Substitutions in a nanobody designed against a non-heme iron oxygenase ferredoxin subunit

Target, the non-heme iron oxygenase ferredoxin subunit from Bdellovibrionota: MEYKVARVDQVEPGSCLAVNAGDFELVLFCHADGSYSALEDCCSHADVQLSLGTFENGEIECVAHGARFDARTGKALCMPAVKAVASYQVKIVDQDIFIVLPN

Starting nanobody (VHH), numbered sequentially along the chain: DVQLVESGGGLVQPGGSLRLSCAYSGSTIGIFSFDWYRQAPGKERELVAGIWYVAAENADSTNYADSVKGRFTISRDSAKNTVYLQMNSLKPEDTAVYYCNADKRLRGRRYDYWGQGTQVTVSS

Co-folded model of the target and the binder:
Amino acid sequence: MEYKVARVDQVEPGSCLAVNAGDFELVLFCHADGSYSALEDCCSHADVQLSLGTFENGEIECVAHGARFDARTGKALCMPAVKAVASYQVKIVDQDIFIVLPN
Amino acid sequence: DVQLVESGGGLVQPGGSLRLSCAYSGSTIGIFSFDWYRQAPGKERELVAGIWYVAAENADSTNYADSVKGRFTISRDSAKNTVYLQMNSLKPEDTAVYYCNADKRLRGRRYDYWGQGTQVTVSS
Repeated sequence: MEYKVARVDQVEPGSCLAVNAGDFELVLFCHADGSYSALEDCCSHADVQLSLGTFENGEIECVAHGARFDARTGKALCMPAVKAVASYQVKIVDQDIFIVLPN
Repeated sequence: DVQLVESGGGLVQPGGSLRLSCAYSGSTIGIFSFDWYRQAPGKERELVAGIWYVAAENADSTNYADSVKGRFTISRDSAKNTVYLQMNSLKPEDTAVYYCNADKRLRGRRYDYWGQGTQVTVSS
């Protein structure tokens, strides 16, 4: 399933945006190079939204305990090790941003 | 819904190797990751390694606890419905029950499935 979650002018390079795609709560990243990625908006280390954290240099840092994740892959980059977060494909059609979810 | 069965545990001397297997069956639609955890006596369960597919890279990505980096390797064989943990250069500190976990995301819901665990004992 593909869900329109935002328009390109709603998220600037270097920032992220909390979005909903169906029943999924996600965070959409716009990277410094203008490319996009999306992760589930829930830190695997703590039950808090990743979108509330600090997005810098392709990494999102959770406000709780400082867990850091690769914003493209969901890979945990911190110590101690924590579970990865789910990542989702992002598609751009004209000015619309879509996220692809499993059915 | 998803069943996980670990095998390959046992008693091994320090410096030895073991390969753990996690056979999975049932509905796998929506599984985002497989992970290995371990729990030593008197300690909390801790993540050892994880494997998940990253669509942007069209490839699996992996993650490891610092204590096992360079010694342990997680992999999977989707044709055999099996996830592996290759454990080399084993230390007494690696003694624990090892658990396989599947993390499933389906229709906005999150599900964790766990195996029964397999004991690994590293003793001189």

All structures and effects described here are computational predictions, and none was measured experimentally.

1. R105Y was predicted to improve binding greatly. In the starting nanobody, Arg105 of CDR3 formed a salt bridge with target Glu40. Tyr105 instead packed against Glu40 and Phe24 and hydrogen-bonded to the backbone of target Glu25. The neighboring binder residues Leu106 and Arg107 reached target Phe24 and Asp23, and binder Ala55 gained a backbone hydrogen bond to target Ser87, although binder Phe32 lost contact with target Ala84. An aromatic ring with a polar tip probably suited this partly hydrophobic patch better than a charged chain. The mutant became the template.

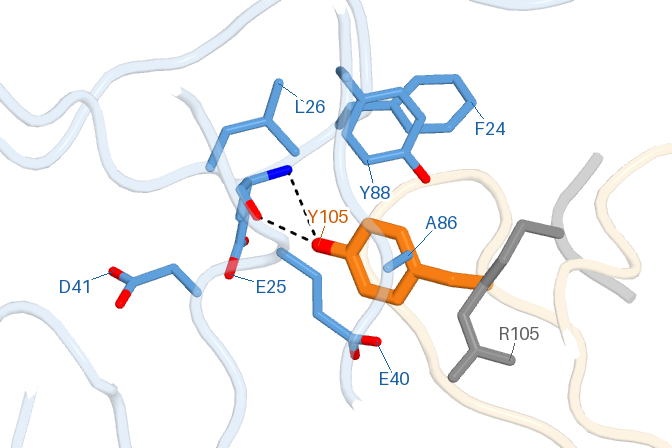
R105Y near target Phe24, Glu25 and Glu40, with the old side chain in gray, the new one in orange and target residues in blue. Dashes in these pictures mark polar contacts in a single prediction; a bond that most other predictions lack is treated as absent in the text.

2. G108P ranked worse than the template. Gly108, in CDR3, made a backbone-to-backbone hydrogen bond with target Asp23, whereas Pro108 only grazed that residue. Proline has no amide hydrogen and restricts the backbone, either of which could have disturbed this part of the loop. Gly108 was kept.

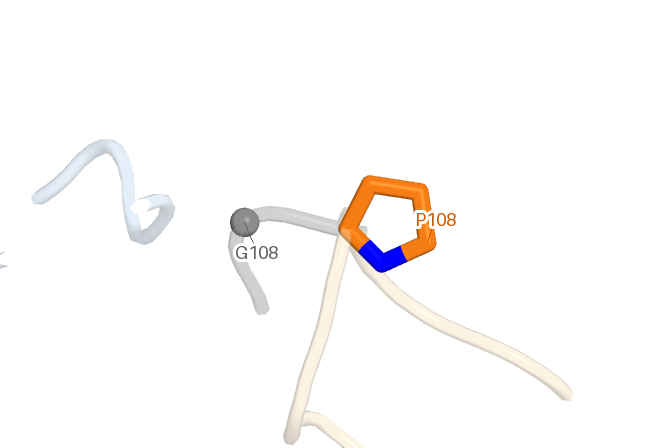
G108P, with the old binder superposed on the new pose and no target residue near enough to be drawn.

3. D103K+R107I was predicted to be strongly deleterious and was discarded. Both original CDR3 residues formed salt bridges, Asp103 with target Lys83 and Arg107 with target Asp23. The mutant could not be placed reliably on the target, so its contacts were unknown. A lysine facing Lys83 would be expected to be repelled, but the effects of the two substitutions were not separated.

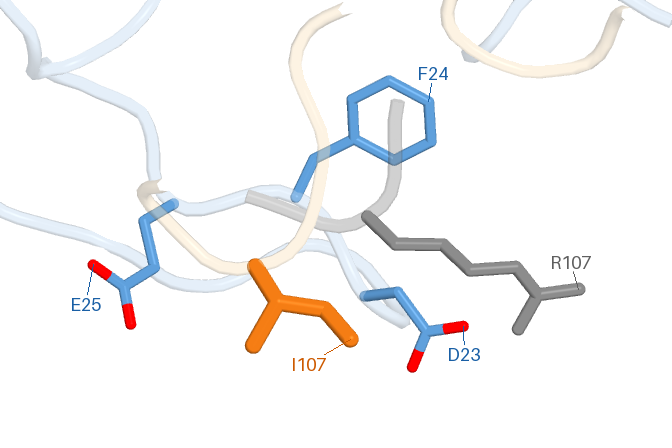
The R107I substitution with target Asp23, Phe24 and Glu25.

4. With R110Q, predicted affinity decreased sharply. Arg110 of CDR3 formed a salt bridge with target Glu40, lay against Ser44 and hydrogen-bonded to the backbone of Ala84. Gln110 still touched and hydrogen-bonded to Glu40 but made neither of the other contacts. The shorter, neutral amide apparently could not replace a guanidinium group that both paired with the acid and reached the target backbone. The template was unchanged.

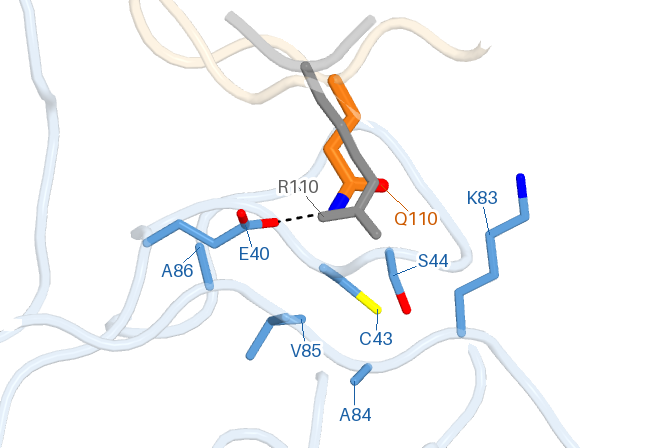
R110Q among target Glu40, Ser44, Lys83 and Ala84.

5. W52R+R107G was predicted to destabilize the complex severely. In CDR2, Trp52 hydrogen-bonded to the backbone of target Thr73 and packed against Lys75 and Ala84. Arg52 kept the Thr73 and Ala84 contacts but left Lys75, which bears the same charge. In CDR3, Gly107 exchanged the arginine's salt bridge with target Asp23 for a bond between the two backbones. The salt bridge to target Lys83 also passed from binder Asp112 to binder Asp35. Loss of the indole surface was a plausible cause, although either substitution could have contributed, and neither was retained.

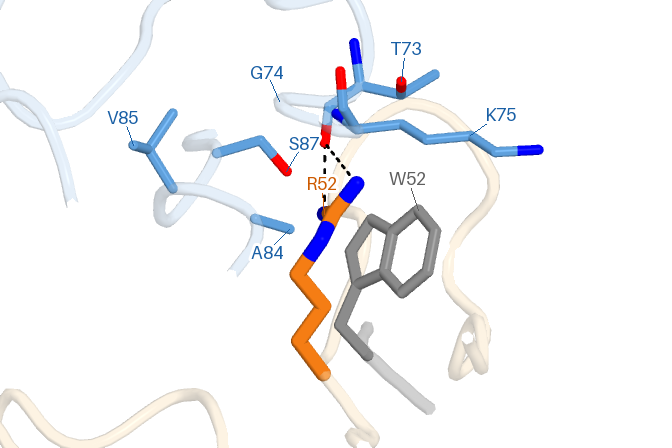
The W52R substitution with target Thr73, Lys75 and Ala84.

6. F32R was predicted to impair binding. Phe32, in CDR1, rested on target Val85 and Ala86. Arg32 turned instead to target Glu40 and Ser44, forming a salt bridge with the former and a hydrogen bond to the backbone of Cys42. Binder Ile29 gained contact with target Phe24, but binder Arg110 and Asp112 lost their salt bridges to Glu40 and Lys83. The new arginine thus seemed to compete for an acid that already had a partner while abandoning a hydrophobic contact. Phe32 was kept.

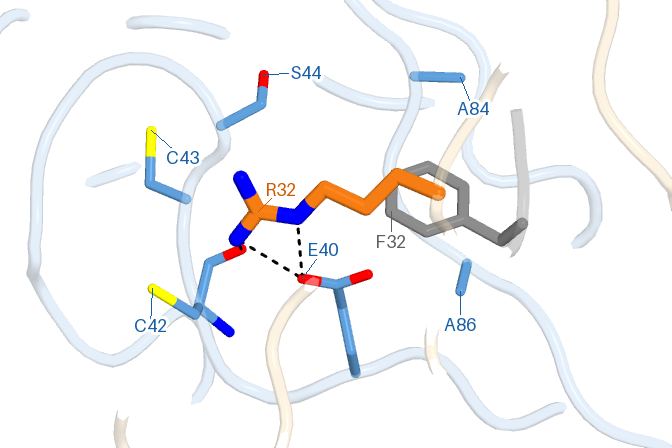
F32R with target Glu40, Cys42, Ser44 and Ala86, the old binder being superposed on the new pose.

7. Y105W ranked below the template and was not adopted. Like the tyrosine, Trp105 packed against target Phe24 and Glu40; it also reached Ala86 and hydrogen-bonded to Tyr88. However, the hydrogen bond to the Glu25 backbone was lost, as was that between binder Ala55 and target Ser87, while binder Asn63 gained contact with target Lys75. Aromatic bulk alone was apparently insufficient, and the position of the tyrosine hydroxyl probably mattered.

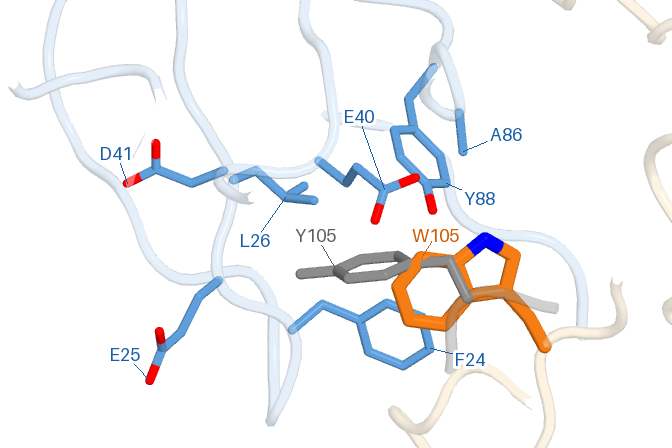
Y105W with target Phe24, Glu25, Glu40, Ala86 and Tyr88.

8. V54Q caused a large decrease in predicted affinity. Val54 of CDR2 packed against target Thr73, and no dependable binding pose was obtained with glutamine in its place. A compact, nonpolar side chain may have suited this contact better than a longer, polar one, but there were no mutant contacts with which to check that reading. Val54 was retained.

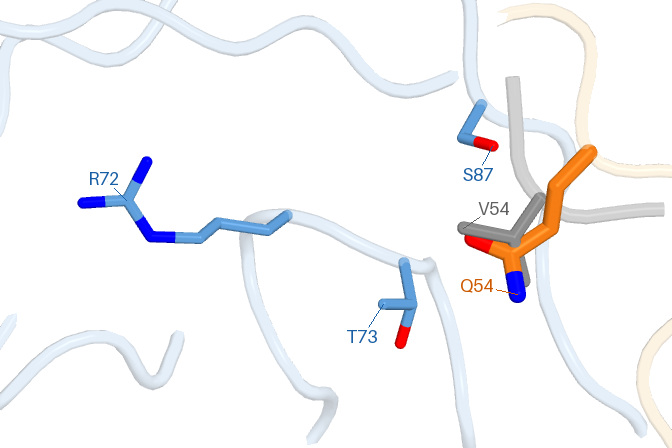
V54Q with target Arg72, Thr73 and Ser87.

9. I29S was predicted to be beneficial. Ile29, in CDR1, only brushed the target's C-terminal Asn103, and Ser29 made no consistent contact with the target. The contacts therefore did not explain the gain, although replacing a hydrophobic side chain that contributed little to the interface may have favored the loop conformation. This mutant, carrying I29S+R105Y, became the template.

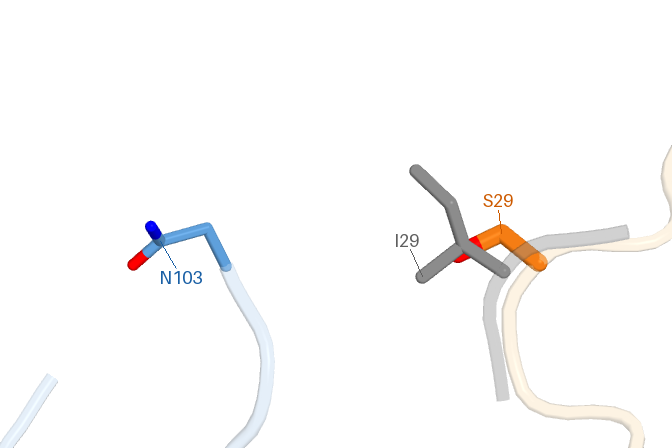
I29S with target Asn103.

10. R107M was predicted to be essentially neutral. Arg107 both packed against target Asp23 and formed a salt bridge with it, whereas Met107 preserved only the packing. The charge pair thus appeared dispensable when a long side chain remained. This also pointed toward D103K as the more damaging substitution in mutant 3, although isoleucine was never tested alone at position 107. The template kept Arg107.

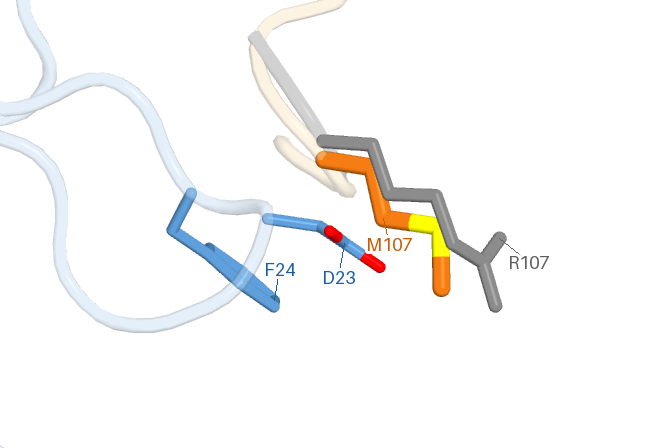
R107M with target Asp23 and Phe24.

11. A55L ranked far worse than the template. Ala55, in CDR2, sat against target Ser87, Tyr88 and Gln89, with its backbone hydrogen-bonded to Ser87. The leucine mutant gave no trustworthy pose. So close an approach of the binder backbone probably left room for only a small side chain, and Ala55 was kept.

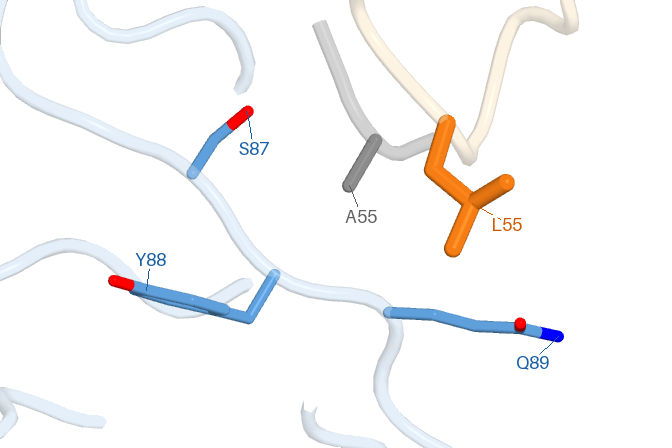
A55L with target Ser87, Tyr88 and Gln89.

12. With E57D+G108S, predicted affinity increased. Glu57 of CDR2 had only marginal contact with target Thr73, and Asp57 had no persistent target contact. In this template Gly108 merely skimmed target Asp23 and Glu25, whereas Ser108 packed against Glu25, and the adjacent binder Arg107 gained a backbone-to-backbone hydrogen bond with that residue. Closer pairing of CDR3 with the target strand was a plausible explanation, but neither substitution was tested alone. Both were carried into the new template.

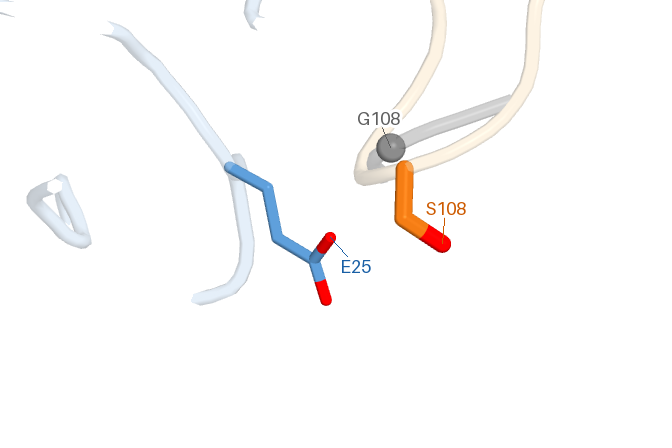
The G108S substitution with target Glu25.

13. S108L was predicted to destabilize the complex. Leu108 packed against target Glu25 just as Ser108 had, so the contacts offered no clear explanation. A bulky hydrophobic group may have been less suitable than a small polar one beside this acidic residue. Ser108 remained in the template.

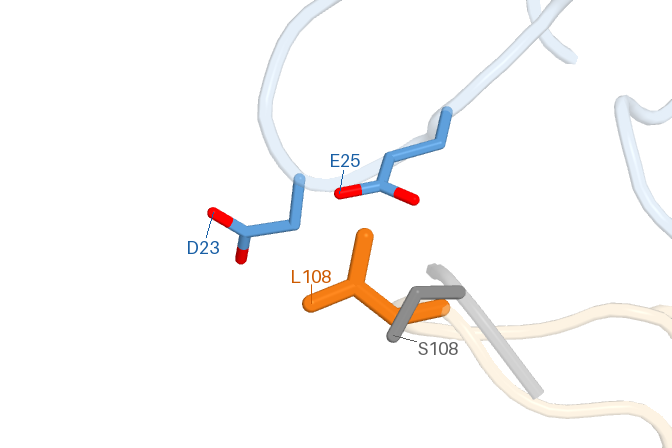
S108L with target Asp23 and Glu25.

14. D103Y+R110F was predicted to impair binding severely and was not carried forward. Tyr103 still lay against target Lys83 but could not form the aspartate's salt bridge. Phe110 packed against target Glu40 and Cys42, without the arginine's salt bridge or its contacts with Ser44 and Ala84. Binder Asp35 and Tyr37 engaged Lys83, while binder Tyr105 lost its packing against target Glu25 and Leu26, and Arg107 lost its backbone bond to Glu25. Aromatic packing apparently did not compensate for the missing charge pairs, though the share of each substitution was unresolved.

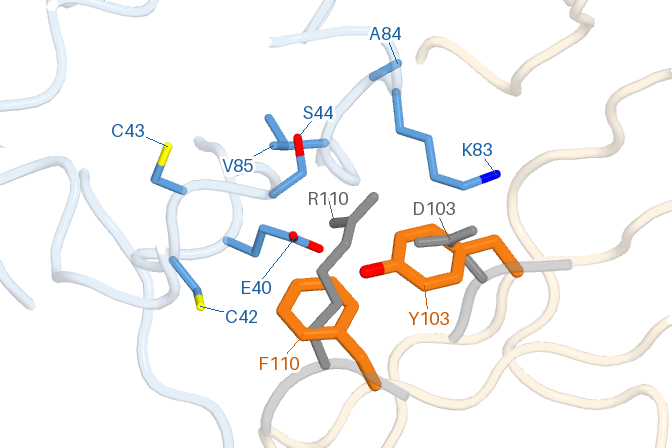
D103Y+R110F with target Glu40, Cys42, Ser44, Lys83 and Ala84.

15. Y53E was predicted to be deleterious. At this CDR2 position, tyrosine and glutamate alike had only slight contact with target Ser87. The differences lay elsewhere: binder Ala55 no longer packed against Ser87, nor Tyr105 against target Glu25 and Leu26, while binder Asn63 and Ser108 gained hydrogen bonds to the backbones of target Ala76 and Asp23, respectively. Tyr53, which was kept, may have acted indirectly by supporting the shape of the binding loops.

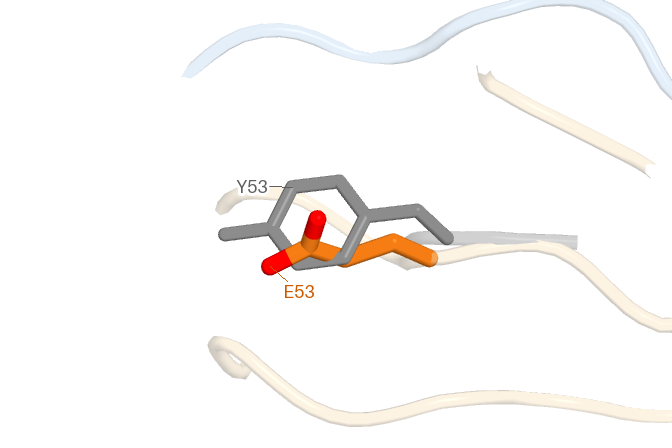
Y53E, with no target residue close enough to be drawn.

16. The reversion Y105R ranked worse than the template. Tyr105 by now packed against target Phe24, Glu25, Leu26, Glu40 and Cys42 and hydrogen-bonded to the Glu25 backbone. Arg105 contacted only Glu40, through packing and a salt bridge. Binder Phe32, Arg107 and Arg110 lost contacts with target Val85, Glu25 and Ser44, respectively, and new contacts from the framework residues Leu47, Asn63 and Asp66 evidently did not offset this. The result agreed with mutant 1, and Tyr105 was retained.

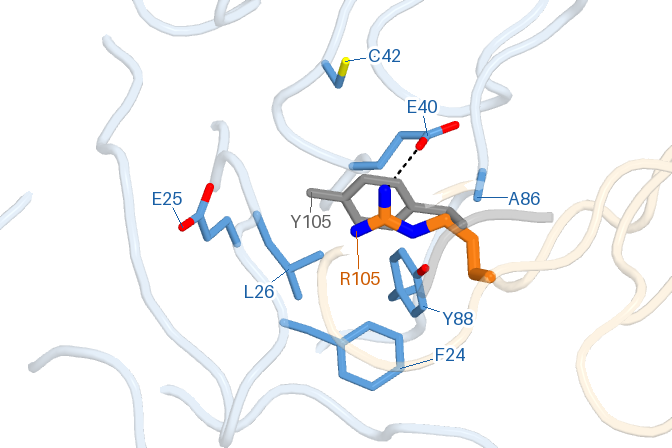
Y105R with target Phe24, Glu25, Leu26, Glu40 and Cys42.

17. R110Q, introduced into the current template, was again predicted to be strongly deleterious. The arginine's bonds to target Glu40 and Ala84 disappeared, and Gln110 came only faintly into contact with Ser44 and Lys83. Binder Phe32 also left target Val85, and Tyr105 lost its packing against Glu25 and Leu26. Together with mutant 4, this suggested that Arg110 anchored CDR3 and helped position other interface residues. The template was unchanged.

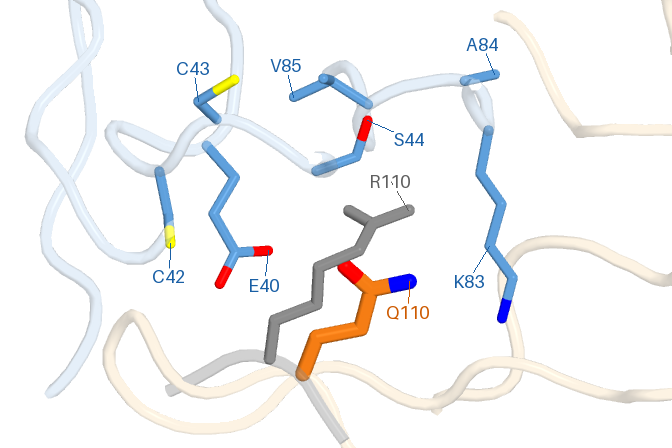
R110Q with target Glu40, Ser44, Lys83 and Ala84.

18. V54Q+Y105S lowered predicted affinity substantially and was discarded. Gln54 packed against target Thr73, as the valine had, but Ser105 lost the tyrosine's broad contact and only grazed target Phe24, Glu40 and Tyr88. Binder Arg107 lost its backbone bond to target Glu25, while binder Ala56, Asn63 and Ser108 picked up contacts with target Arg72, Ala76 and Asp23, respectively. Serine was probably too small to fill the tyrosine site. Because V54Q alone had ranked far worse in an earlier template, the loss could not be assigned to Y105S alone.

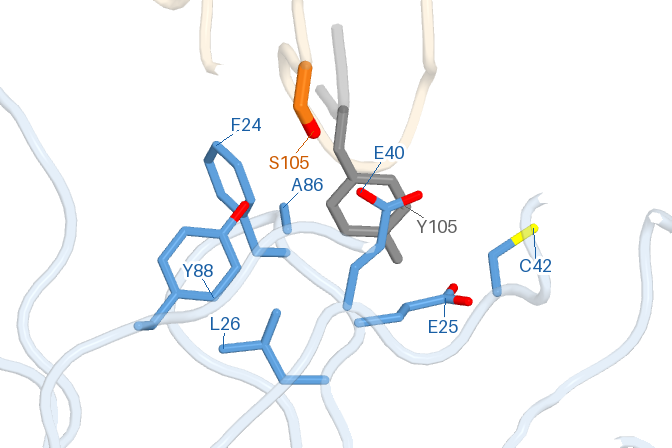
The Y105S substitution with target Phe24, Glu25, Glu40 and Tyr88.

The best design was mutant 12, which carried I29S+E57D+R105Y+G108S. It ranked far better than the starting nanobody, and its interface was predicted with confidence.

Final sequence: DVQLVESGGGLVQPGGSLRLSCAYSGSTSGIFSFDWYRQAPGKERELVAGIWYVAADNADSTNYADSVKGRFTISRDSAKNTVYLQMNSLKPEDTAVYYCNADKYLRSRRYDYWGQGTQVTVSS

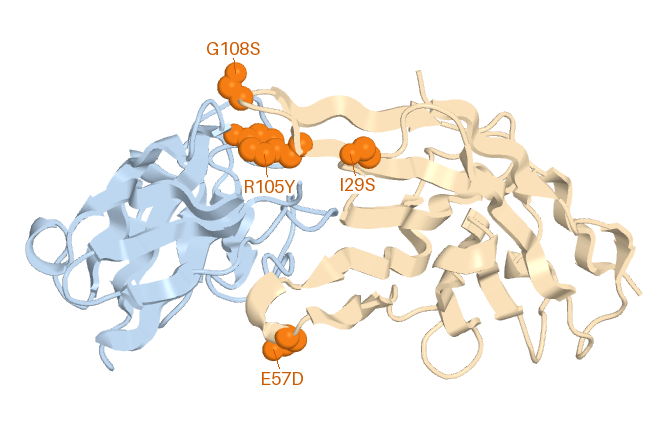
The final complex, with the target in pale blue, the binder in pale orange and the side chains that differ from the start as orange spheres.

Overall, the predictions favored a binder whose CDR3 combined aromatic packing with well-placed charges. Tyrosine was preferred to arginine or tryptophan at binder position 105, where it covered target Phe24, Leu26 and Glu40 and bonded to the Glu25 backbone. Arginine was favored at position 110, linking target Glu40 to the Ala84 backbone. Target Lys83 was met by binder Asn101, Asp103 and Asp112, consistent with a preference for acidic and polar partners, although none was substituted alone. Position 107 tolerated loss of its charge, and position 108 did best with a small residue.

Outside CDR3, the predictions favored nonpolar side chains of suitable size: binder Phe32 on target Val85 and Ala86, Val54 on Thr73, and the small Ala55 against Ser87 to Gln89. Binder Trp52, on target Lys75 and Ala84, and Leu47, on Val82, completed this surface but were not tested individually. Away from the main contacts, serine was preferred to isoleucine at position 29 and tyrosine to glutamate at 53. The models argued against added bulk at 55, proline or leucine at 108, glutamine at 54 or 110, and an additional arginine at 32 or 105 directed toward Glu40, which Arg110 already engaged.